User: The target is a DUF86 domain-containing protein from Bradyrhizobium: MAPSKTPAIRLLHIIGEAEAINRALDGVLRMDFEDSWVLQRAVEHGLLIISEAAKSLPSDLKDNAPNVAWRKIETLGNFLRHEYRDVDPELIWSITQDYLPNFLAAVRLLAESLREVESV

The starting nanobody, numbered sequentially like the target, is: EVQLVESGGGVVQPGGSLRLSCAASGFTFSESEMSWVRQAPGKGPEWVSSITSSGLLILYADSVKGRFTISRDNSKNTLYLQMNSLRPEDTALYYCAKDKGLFRPDYEYSSQGTLVTVSS

Predicted starting complex, target first:
Amino acid sequence: MAPSKTPAIRLLHIIGEAEAINRALDGVLRMDFEDSWVLQRAVEHGLLIISEAAKSLPSDLKDNAPNVAWRKIETLGNFLRHEYRDVDPELIWSITQDYLPNFLAAVRLLAESLREVESV
Amino acid sequence: EVQLVESGGGVVQPGGSLRLSCAASGFTFSESEMSWVRQAPGKGPEWVSSITSSGLLILYADSVKGRFTISRDNSKNTLYLQMNSLRPEDTALYYCAKDKGLFRPDYEYSSQGTLVTVSS
């Protein structure tokens, strides 16, 4: 299997997971999220999946999106796995609202660059 | 005007410890994500650690995890880095920075840096 196809699939997984988080929170107020054990766990797991997928991306691909702090995103998964009971809902909310949108935009651009190259 | 003033650098033998401090003024420190960054002679900048405004999320580069501890005191507008079990490869100019966003690689403000030298 060509290496470029496997990274594109992993980028699509990251995009899909980020979009699922956005859909789950669509119309949700911060107070409602902070009171919802179910939503908190779903979003936390989605962020863990994103972190794991980011770890598996080739370093040369990540170099093409230098506006993303890949090392920080990769270490977020370690935090979520080991500090589960101490994770504040306010922190998870801020990640989804303040940081995830710029990350998703950058990953979409990276995925588009791979499709453009592959389709030629 | 924004100021970030670091202190605590110096020369230490391998296995030693140092504590760096970074005094902040001119912005709302308690609402800011902060990082430590280092630059070894002849190398590019290397992210070391980040801490969110509340201190609830702390991230470390793999090269320093378990040896370094980032902390903050929002009542004193001060960021800290406790460095234990120092190695020659930790030799670098260390500076503190106000993040532009936790998962962005760029910083809004950076200090001038304090030199840490680890040598026998």
């Amino acid at each position: 299997m060509a290496p470029s196809k496997t990274p594109a699939i992993r980028l699509l997984h990251i995009i899909g997971e980020a979009e699922a988080i956005n859909r789950a929170l669509d119309g949700v107020l911060r107070m409602d999220f902070e009171d919802s054990w179910v939503l908190q766990r779903a979003v936390e797991h989605g962020l863990l999946i994103i972190s794991e997928a980011a770890k598996s991306l080739p370093s040369d691909l990540k170099d093409n999106a230098p506006n993303v702090a890949w090392r920080k995103i990769e270490t977020l998964g370690n935090f979520l796995r080991h500090e589960y009971r101490d994770v504040d809902p306010e922190l998870i909310w801020s990640i989804t609202q303040d940081y995830l949108p710029n990350f998703l935009a950058a990953v979409r651009l990276l995925a588009e660059s791979l499709r453009e190259v592959e389709s030629v | 005007e924004v100021q970030l003033v670091e202190s605590g650098g110096g020369v230490v033998q391998p296995g030693g410890s140092l504590r760096l401090s970074c005094a902040a003024s001119g912005f709302t420190f308690s609402e800011s994500e902060m990082s430590w960054v280092r630059q070894a002679p002849g190398k590019g900048p290397e992210w070391v650690s980040s801490i969110t405004s509340s201190g609830l999320l702390i991230l470390y580069a793999d090269s320093v995890k378990g040896r370094f501890t980032i902390s903050r005191d929002n009542s004193k507008n001060t960021l800290y880095l406790q460095m234990n079990s120092l190695r020659p490869e930790d030799t670098a100019l260390y500076y503190c920075a106000k993040d532009k966003g936790l998962f962005r690689p760029d910083y809004e403000y950076s200090s001038q840096g304090t030199l840490v030298t680890v040598s026998s």

Expert: Every structure and binding effect described here is predicted by computer rather than measured.

User: What does leucine in place of the binder's Arg104 do? The arginine only grazes target Asn67, Ala69 and Lys72.

Expert: It is predicted to weaken binding greatly, leaving no reliable pose. The arginine's faint contacts do not explain so large a loss. The starting design remains the current lead.

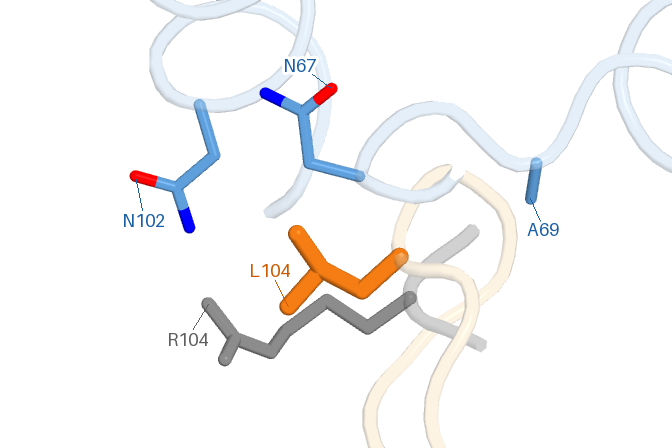
Leucine in place of Arg104 near target Asn67, Ala69 and Asn102, with the old side chain gray, the new one orange and target residues blue. Only one of the repeated predictions is pictured each time, with dashes for its possible hydrogen bonds; only those that persist from model to model count as bonds in the text.

User: Binder Leu102 lies against target Tyr99, and its backbone hydrogen-bonds to target Lys72. What about tyrosine in its place?

Expert: That is expected to hurt badly. The nanobody cannot be placed with confidence, perhaps because the ring is too bulky for the leucine's space.

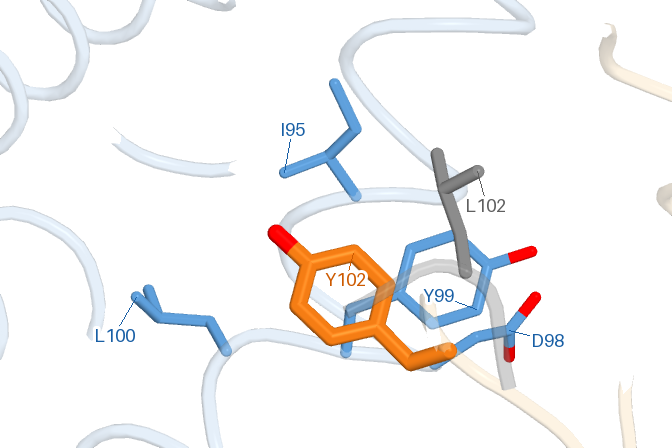
Tyrosine in place of Leu102, overlaid on the earlier pose, near target Ile95, Asp98 and Tyr99.

User: Suppose the binder has serine in place of both Thr52 and Leu56, and tryptophan in place of Leu102. Thr52 has no steady contact, Leu56 touches target Asp88, and Leu102 meets target Lys72 and Tyr99.

Expert: Predicted binding weakens sharply, and no clear pose emerges. Another large ring at 102 is a plausible cause, though the serines may contribute.

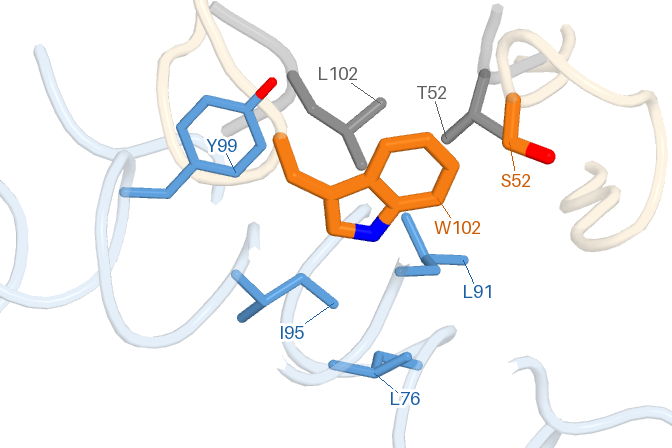
Tryptophan in place of Leu102 and serine in place of Thr52, near target Leu76, Leu91, Ile95 and Tyr99.

User: And tyrosine in place of binder Leu57, which nestles against target Leu76, Phe79 and Leu91?

Expert: This is expected to hurt a great deal. The pose becomes uncertain; that greasy patch probably suits leucine better than a longer ring with a polar tip.

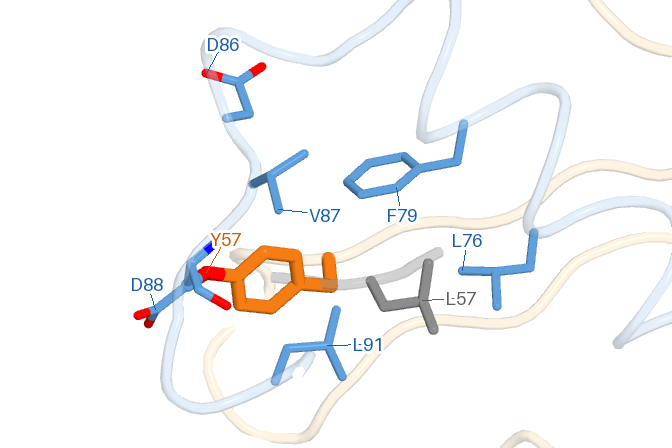
Tyrosine in place of Leu57, near target Leu76, Phe79 and Leu91.

User: This round puts aspartate in place of binder Ser35, isoleucine in place of Thr52 and glutamine in place of Leu59. Ser35 brushes target Lys72, Thr52 lacks a steady partner, and Leu59 rests on target Lys72 and Thr75.

Expert: Together they are predicted to weaken binding severely, with no dependable pose. Glutamine may spoil the leucine's nonpolar packing, but its effect is not isolated.

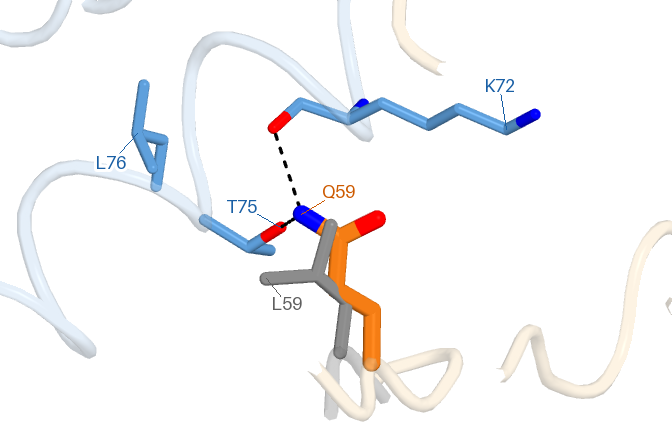
Glutamine in place of Leu59, near target Lys72, Thr75 and Leu76.

User: What of alanine in place of binder Glu33, glutamate in place of Asp99 and methionine in place of Phe103? Glu33 hydrogen-bonds to target Tyr99, and Asp99 forms a salt bridge with target Lys72. Phe103 pairs backbones with target Ala69 and sits among target Lys72, Ile73, Leu76 and Tyr99.

Expert: The set is expected to hurt heavily. No trustworthy complex results, and disturbing any of those interactions could be responsible.

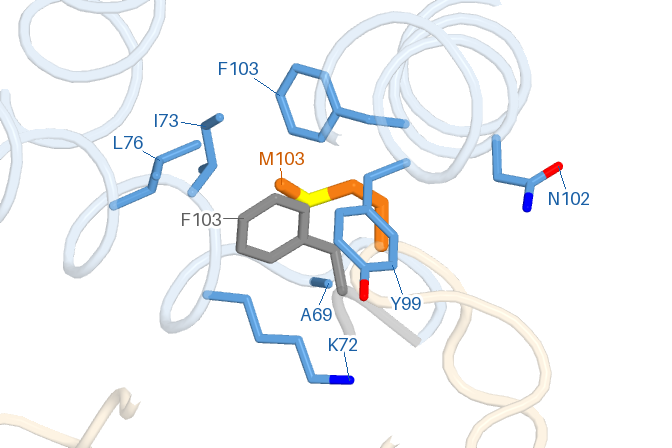
Methionine in place of binder Phe103, near target Ala69, Lys72, Ile73, Leu76 and Tyr99.

User: How does valine fare in place of binder Leu56, which leans on target Asp88?

Expert: It is predicted to weaken binding, though less drastically than the earlier changes. The placement is uncertain; the shorter side chain may not reach the target.

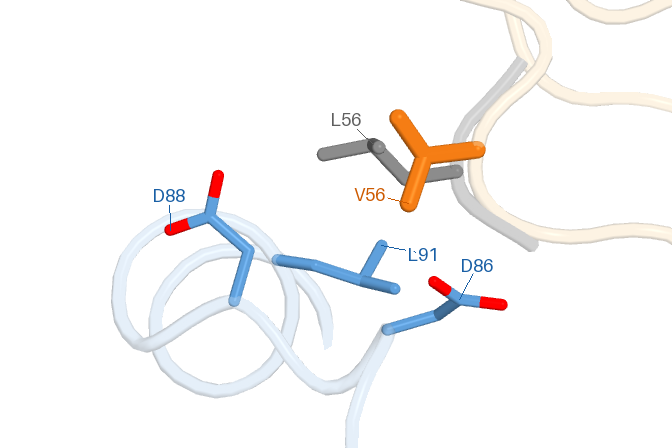
Valine in place of Leu56, near target Asp86, Asp88 and Leu91.

User: Consider arginine in place of binder Ser50, phenylalanine in place of Leu56 and tyrosine in place of Phe103. Ser50 hydrogen-bonds to target Lys72, Leu56 meets target Asp88, and Phe103 lies by target Ile73 and Leu76.

Expert: Much weaker binding is predicted, without a settled pose. All three side chains grow, so crowding is plausible, and arginine may also repel target Lys72.

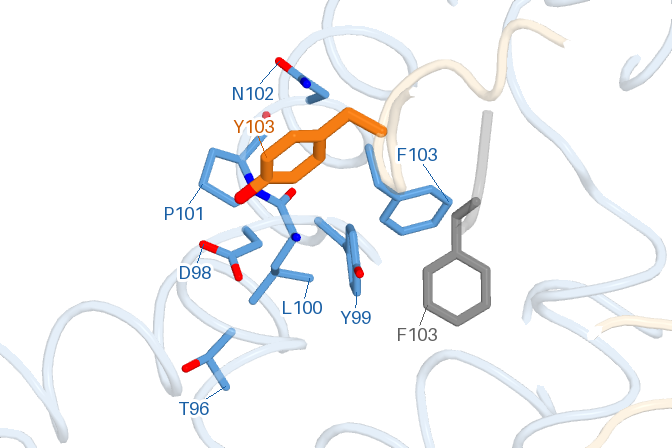
Tyrosine in place of binder Phe103, overlaid on the earlier pose, near target Tyr99, Leu100 and Asn102.

User: What about aspartate in place of binder Glu33, with leucine in place of both Ile58 and Arg104? Glu33 hydrogen-bonds to target Tyr99, Ile58 skims target Phe79, and Arg104 grazes target Asn67, Ala69 and Lys72.

Expert: This combination is expected to help and becomes the current lead. Asp33 keeps the hydrogen bond and also presses against target Tyr99, while Leu58 still only skims target Phe79. Leu104 meets target Asn102, binder Pro105 gains target Pro66, and binder Ser50 loses its hydrogen bond.

Closer packing may explain the gain. Leu104 alone is expected to hurt badly, so its effect seems to depend on its companions, and no single change earns the credit.

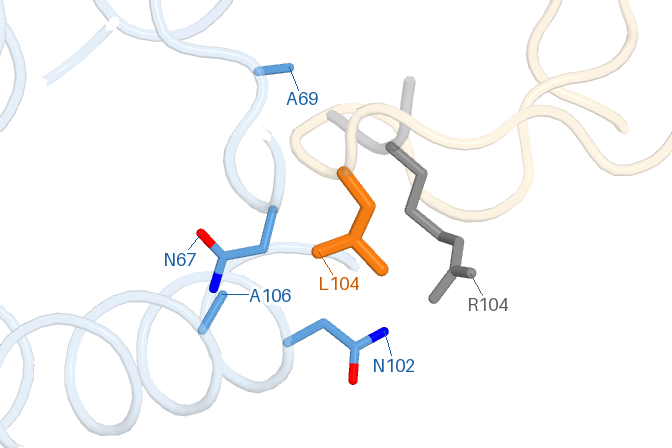
Leucine in place of Arg104, near target Asn67, Ala69, Asn102 and Ala106.

User: On that lead, take tryptophan in place of Thr52, tyrosine in place of Leu57 and methionine in place of Leu58. Thr52 now touches target Tyr99, Leu57 covers target Leu76, Phe79 and Leu91, and Leu58 skims that phenylalanine.

Expert: These are predicted to weaken binding greatly, leaving the pose unresolved. Tyrosine at 57 is a likely contributor, given its result alone.

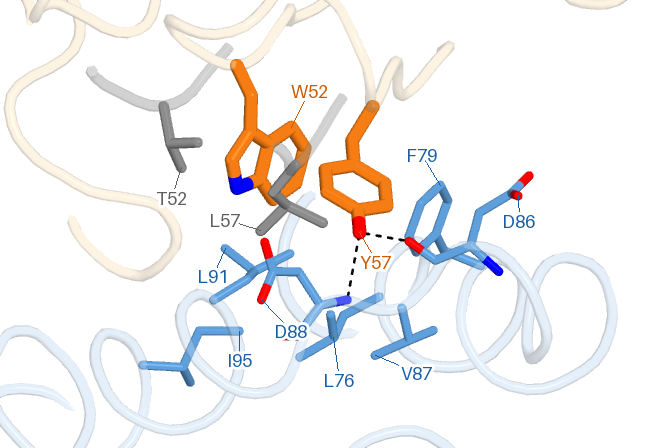
Tyrosine in place of Leu57 and tryptophan in place of Thr52, near target Leu76, Phe79, Leu91 and Ile95.

User: And glutamine in place of binder Ser50, with tyrosine in place of both Thr52 and Leu102? Ser50 brushes target Lys72, Thr52 touches target Tyr99, and Leu102 contacts both.

Expert: The trio is expected to hurt severely, and the nanobody has no convincing placement. Tyrosine at 102 may be enough to account for that.

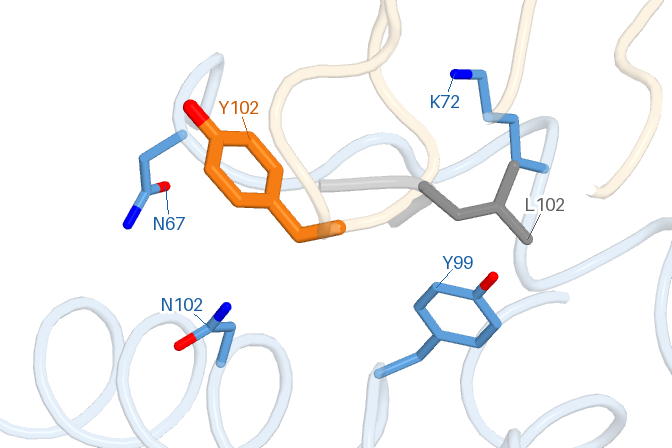
Tyrosine in place of Leu102, overlaid on the earlier pose, near target Asn67, Lys72, Tyr99 and Asn102.

User: What happens with phenylalanine in place of binder Leu57, Leu102 and Tyr107? Leu57 covers the patch around target Phe79, Leu102 meets target Lys72 and Tyr99, and Tyr107 scarcely reaches that lysine.

Expert: Predicted binding weakens steeply, with no reliable pose. Rings may fit the two leucine sites poorly even without a hydroxyl, though these changes cannot be separated.

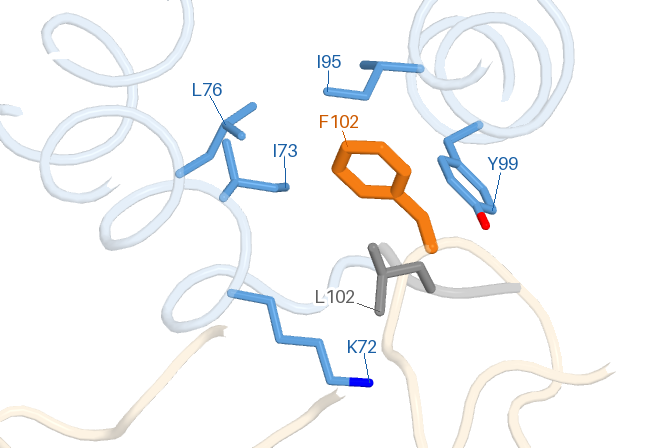
Phenylalanine in place of Leu102, overlaid on the earlier pose, near target Lys72, Leu76, Ile95 and Tyr99.

User: How about valine in place of binder Thr52, which rests against target Tyr99?

Expert: Valine is predicted to strengthen binding and joins the current lead. It touches the same tyrosine. Trading a hydroxyl for a methyl preserves the branched shape and probably offers the ring a better nonpolar surface.

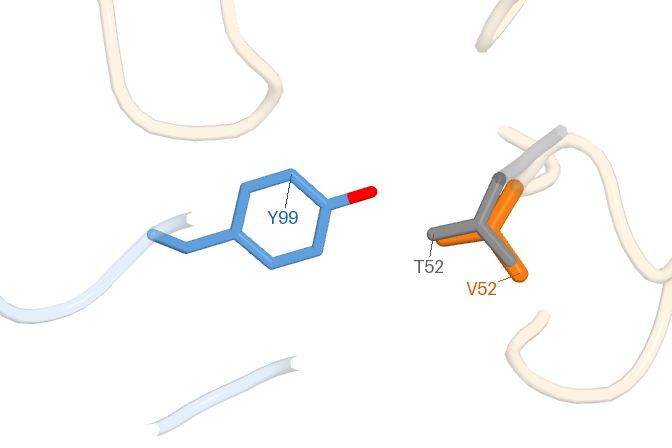
Valine in place of Thr52, beside target Tyr99.

User: Binder Pro105 lies along target Pro66, Asn67 and Val68. What does valine in its place do?

Expert: It is expected to help, and the current lead takes it on. Val105 forms a backbone-to-backbone hydrogen bond with target Asn67 and touches both that residue and target Ala69. Valine has the backbone NH that proline lacks, which may allow this pairing. Binder Leu104 also gains target Val68, while binder Tyr107 now lies against target Lys72 and hydrogen-bonds to it.

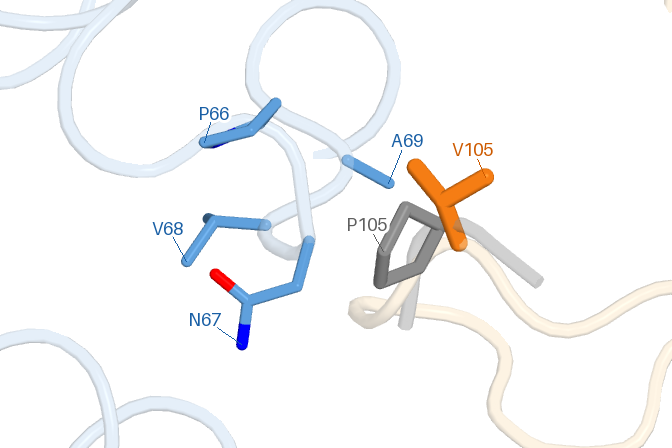
Valine in place of Pro105, near target Pro66, Asn67, Val68 and Ala69.

User: And glutamate in place of binder Leu59, which rests on target Lys72 and Thr75?

Expert: A large weakening of binding is predicted, with no clear pose. Despite the nearby lysine, this spot probably needs nonpolar packing, consistent with the round that included glutamine here.

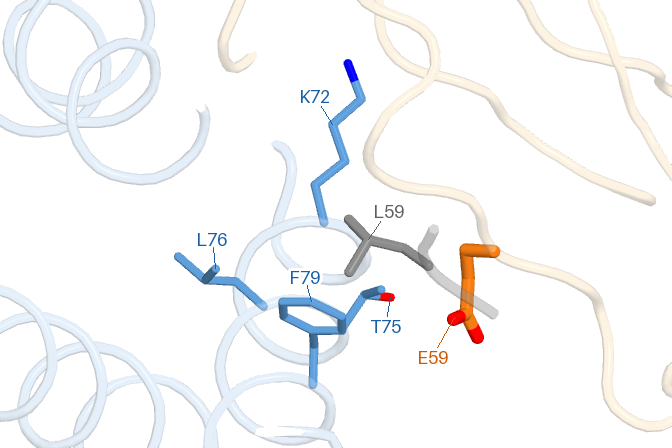
Glutamate in place of Leu59, near target Lys72, Thr75, Leu76 and Phe79.

User: What about tryptophan in place of binder Ser50, which lightly touches target Lys72?

Expert: It is expected to hurt greatly. The ring lies against the lysine, and binder Leu102 and Phe103 gain target Ile95 and Leu100 respectively. However, the lysine loses hydrogen bonds to binder Leu102 and Tyr107 while gaining one to the binder's Gly101 backbone, and binder Leu56 loses target Leu91. The bulk seems to disrupt the arrangement around the lysine.

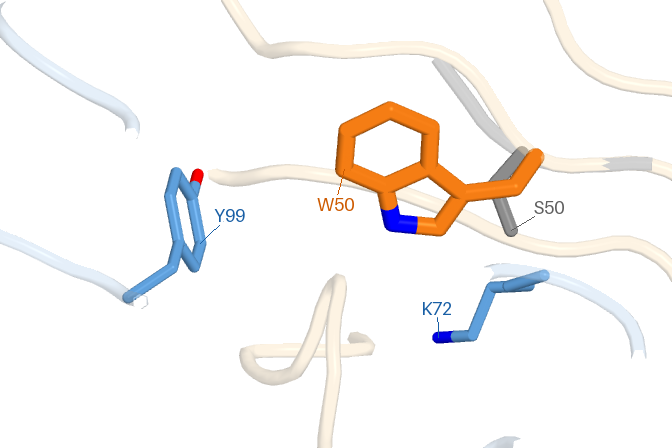
Tryptophan in place of Ser50, near target Lys72 and Tyr99.

User: Binder Asp99 makes the salt bridge with target Lys72. How does asparagine in its place fare?

Expert: It is predicted to weaken binding sharply. Asn99 hardly reaches the lysine, binder Tyr107 loses its hold there too, and target Val68 touches binder Val105 instead of Leu104. Since asparagine is similar in size, the missing charge is the likely cause.

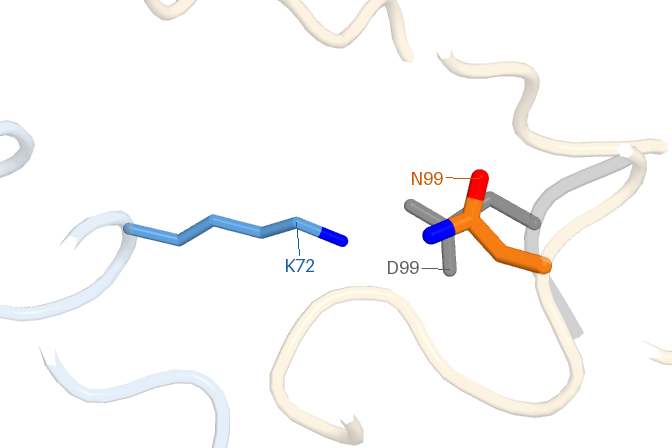
Asparagine in place of Asp99, beside target Lys72.

User: And tyrosine in place of binder Ser35, which just brushes target Lys72?

Expert: That is expected to hurt badly. No dependable pose remains, possibly because there is too little room for a ring.

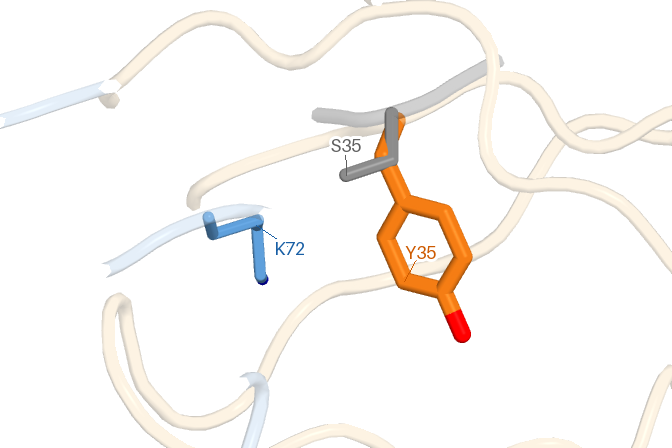
Tyrosine in place of Ser35, beside target Lys72.

User: Which design comes out best?

Expert: The current lead, carrying Asp33, Val52, Leu58, Leu104 and Val105, has a confidently modelled interface and is predicted to bind far more strongly than the start.

Its sequence is: EVQLVESGGGVVQPGGSLRLSCAASGFTFSESDMSWVRQAPGKGPEWVSSIVSSGLLLLYADSVKGRFTISRDNSKNTLYLQMNSLRPEDTALYYCAKDKGLFLVDYEYSSQGTLVTVSS

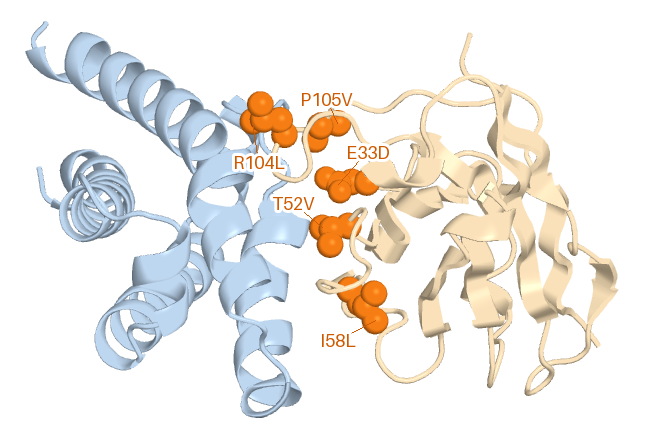
The whole final complex, with the target pale blue, the binder pale orange and side chains that differ from the start as orange spheres.

User: What does this target want from a binder?

Expert: The predictions favor surrounding target Lys72 with a negative charge from binder Asp99, hydrogen bonds from Tyr107 and the Leu102 backbone, and packing from Trp47 and Leu59.

Across the target's helices, they favor binder Phe103 against target Ile73 and Leu76, with binder Leu56 and Leu57 around target Leu91. Target Tyr99 suits a hydrogen bond from binder Asp33 and aliphatic neighbors at 52 and 102. Along the target's loop, the binder backbone at 103 and 105 pairs with target Ala69 and Asn67, with valine preferred to proline at 105.

In the binder, the predictions argue against aromatic rings at 57 and 102, bulk at 35 and 50, a shorter side chain at 56, a polar one at 59, and losing the charge at 99. Leucine at 104 is favored only in the company of Asp33 and Leu58.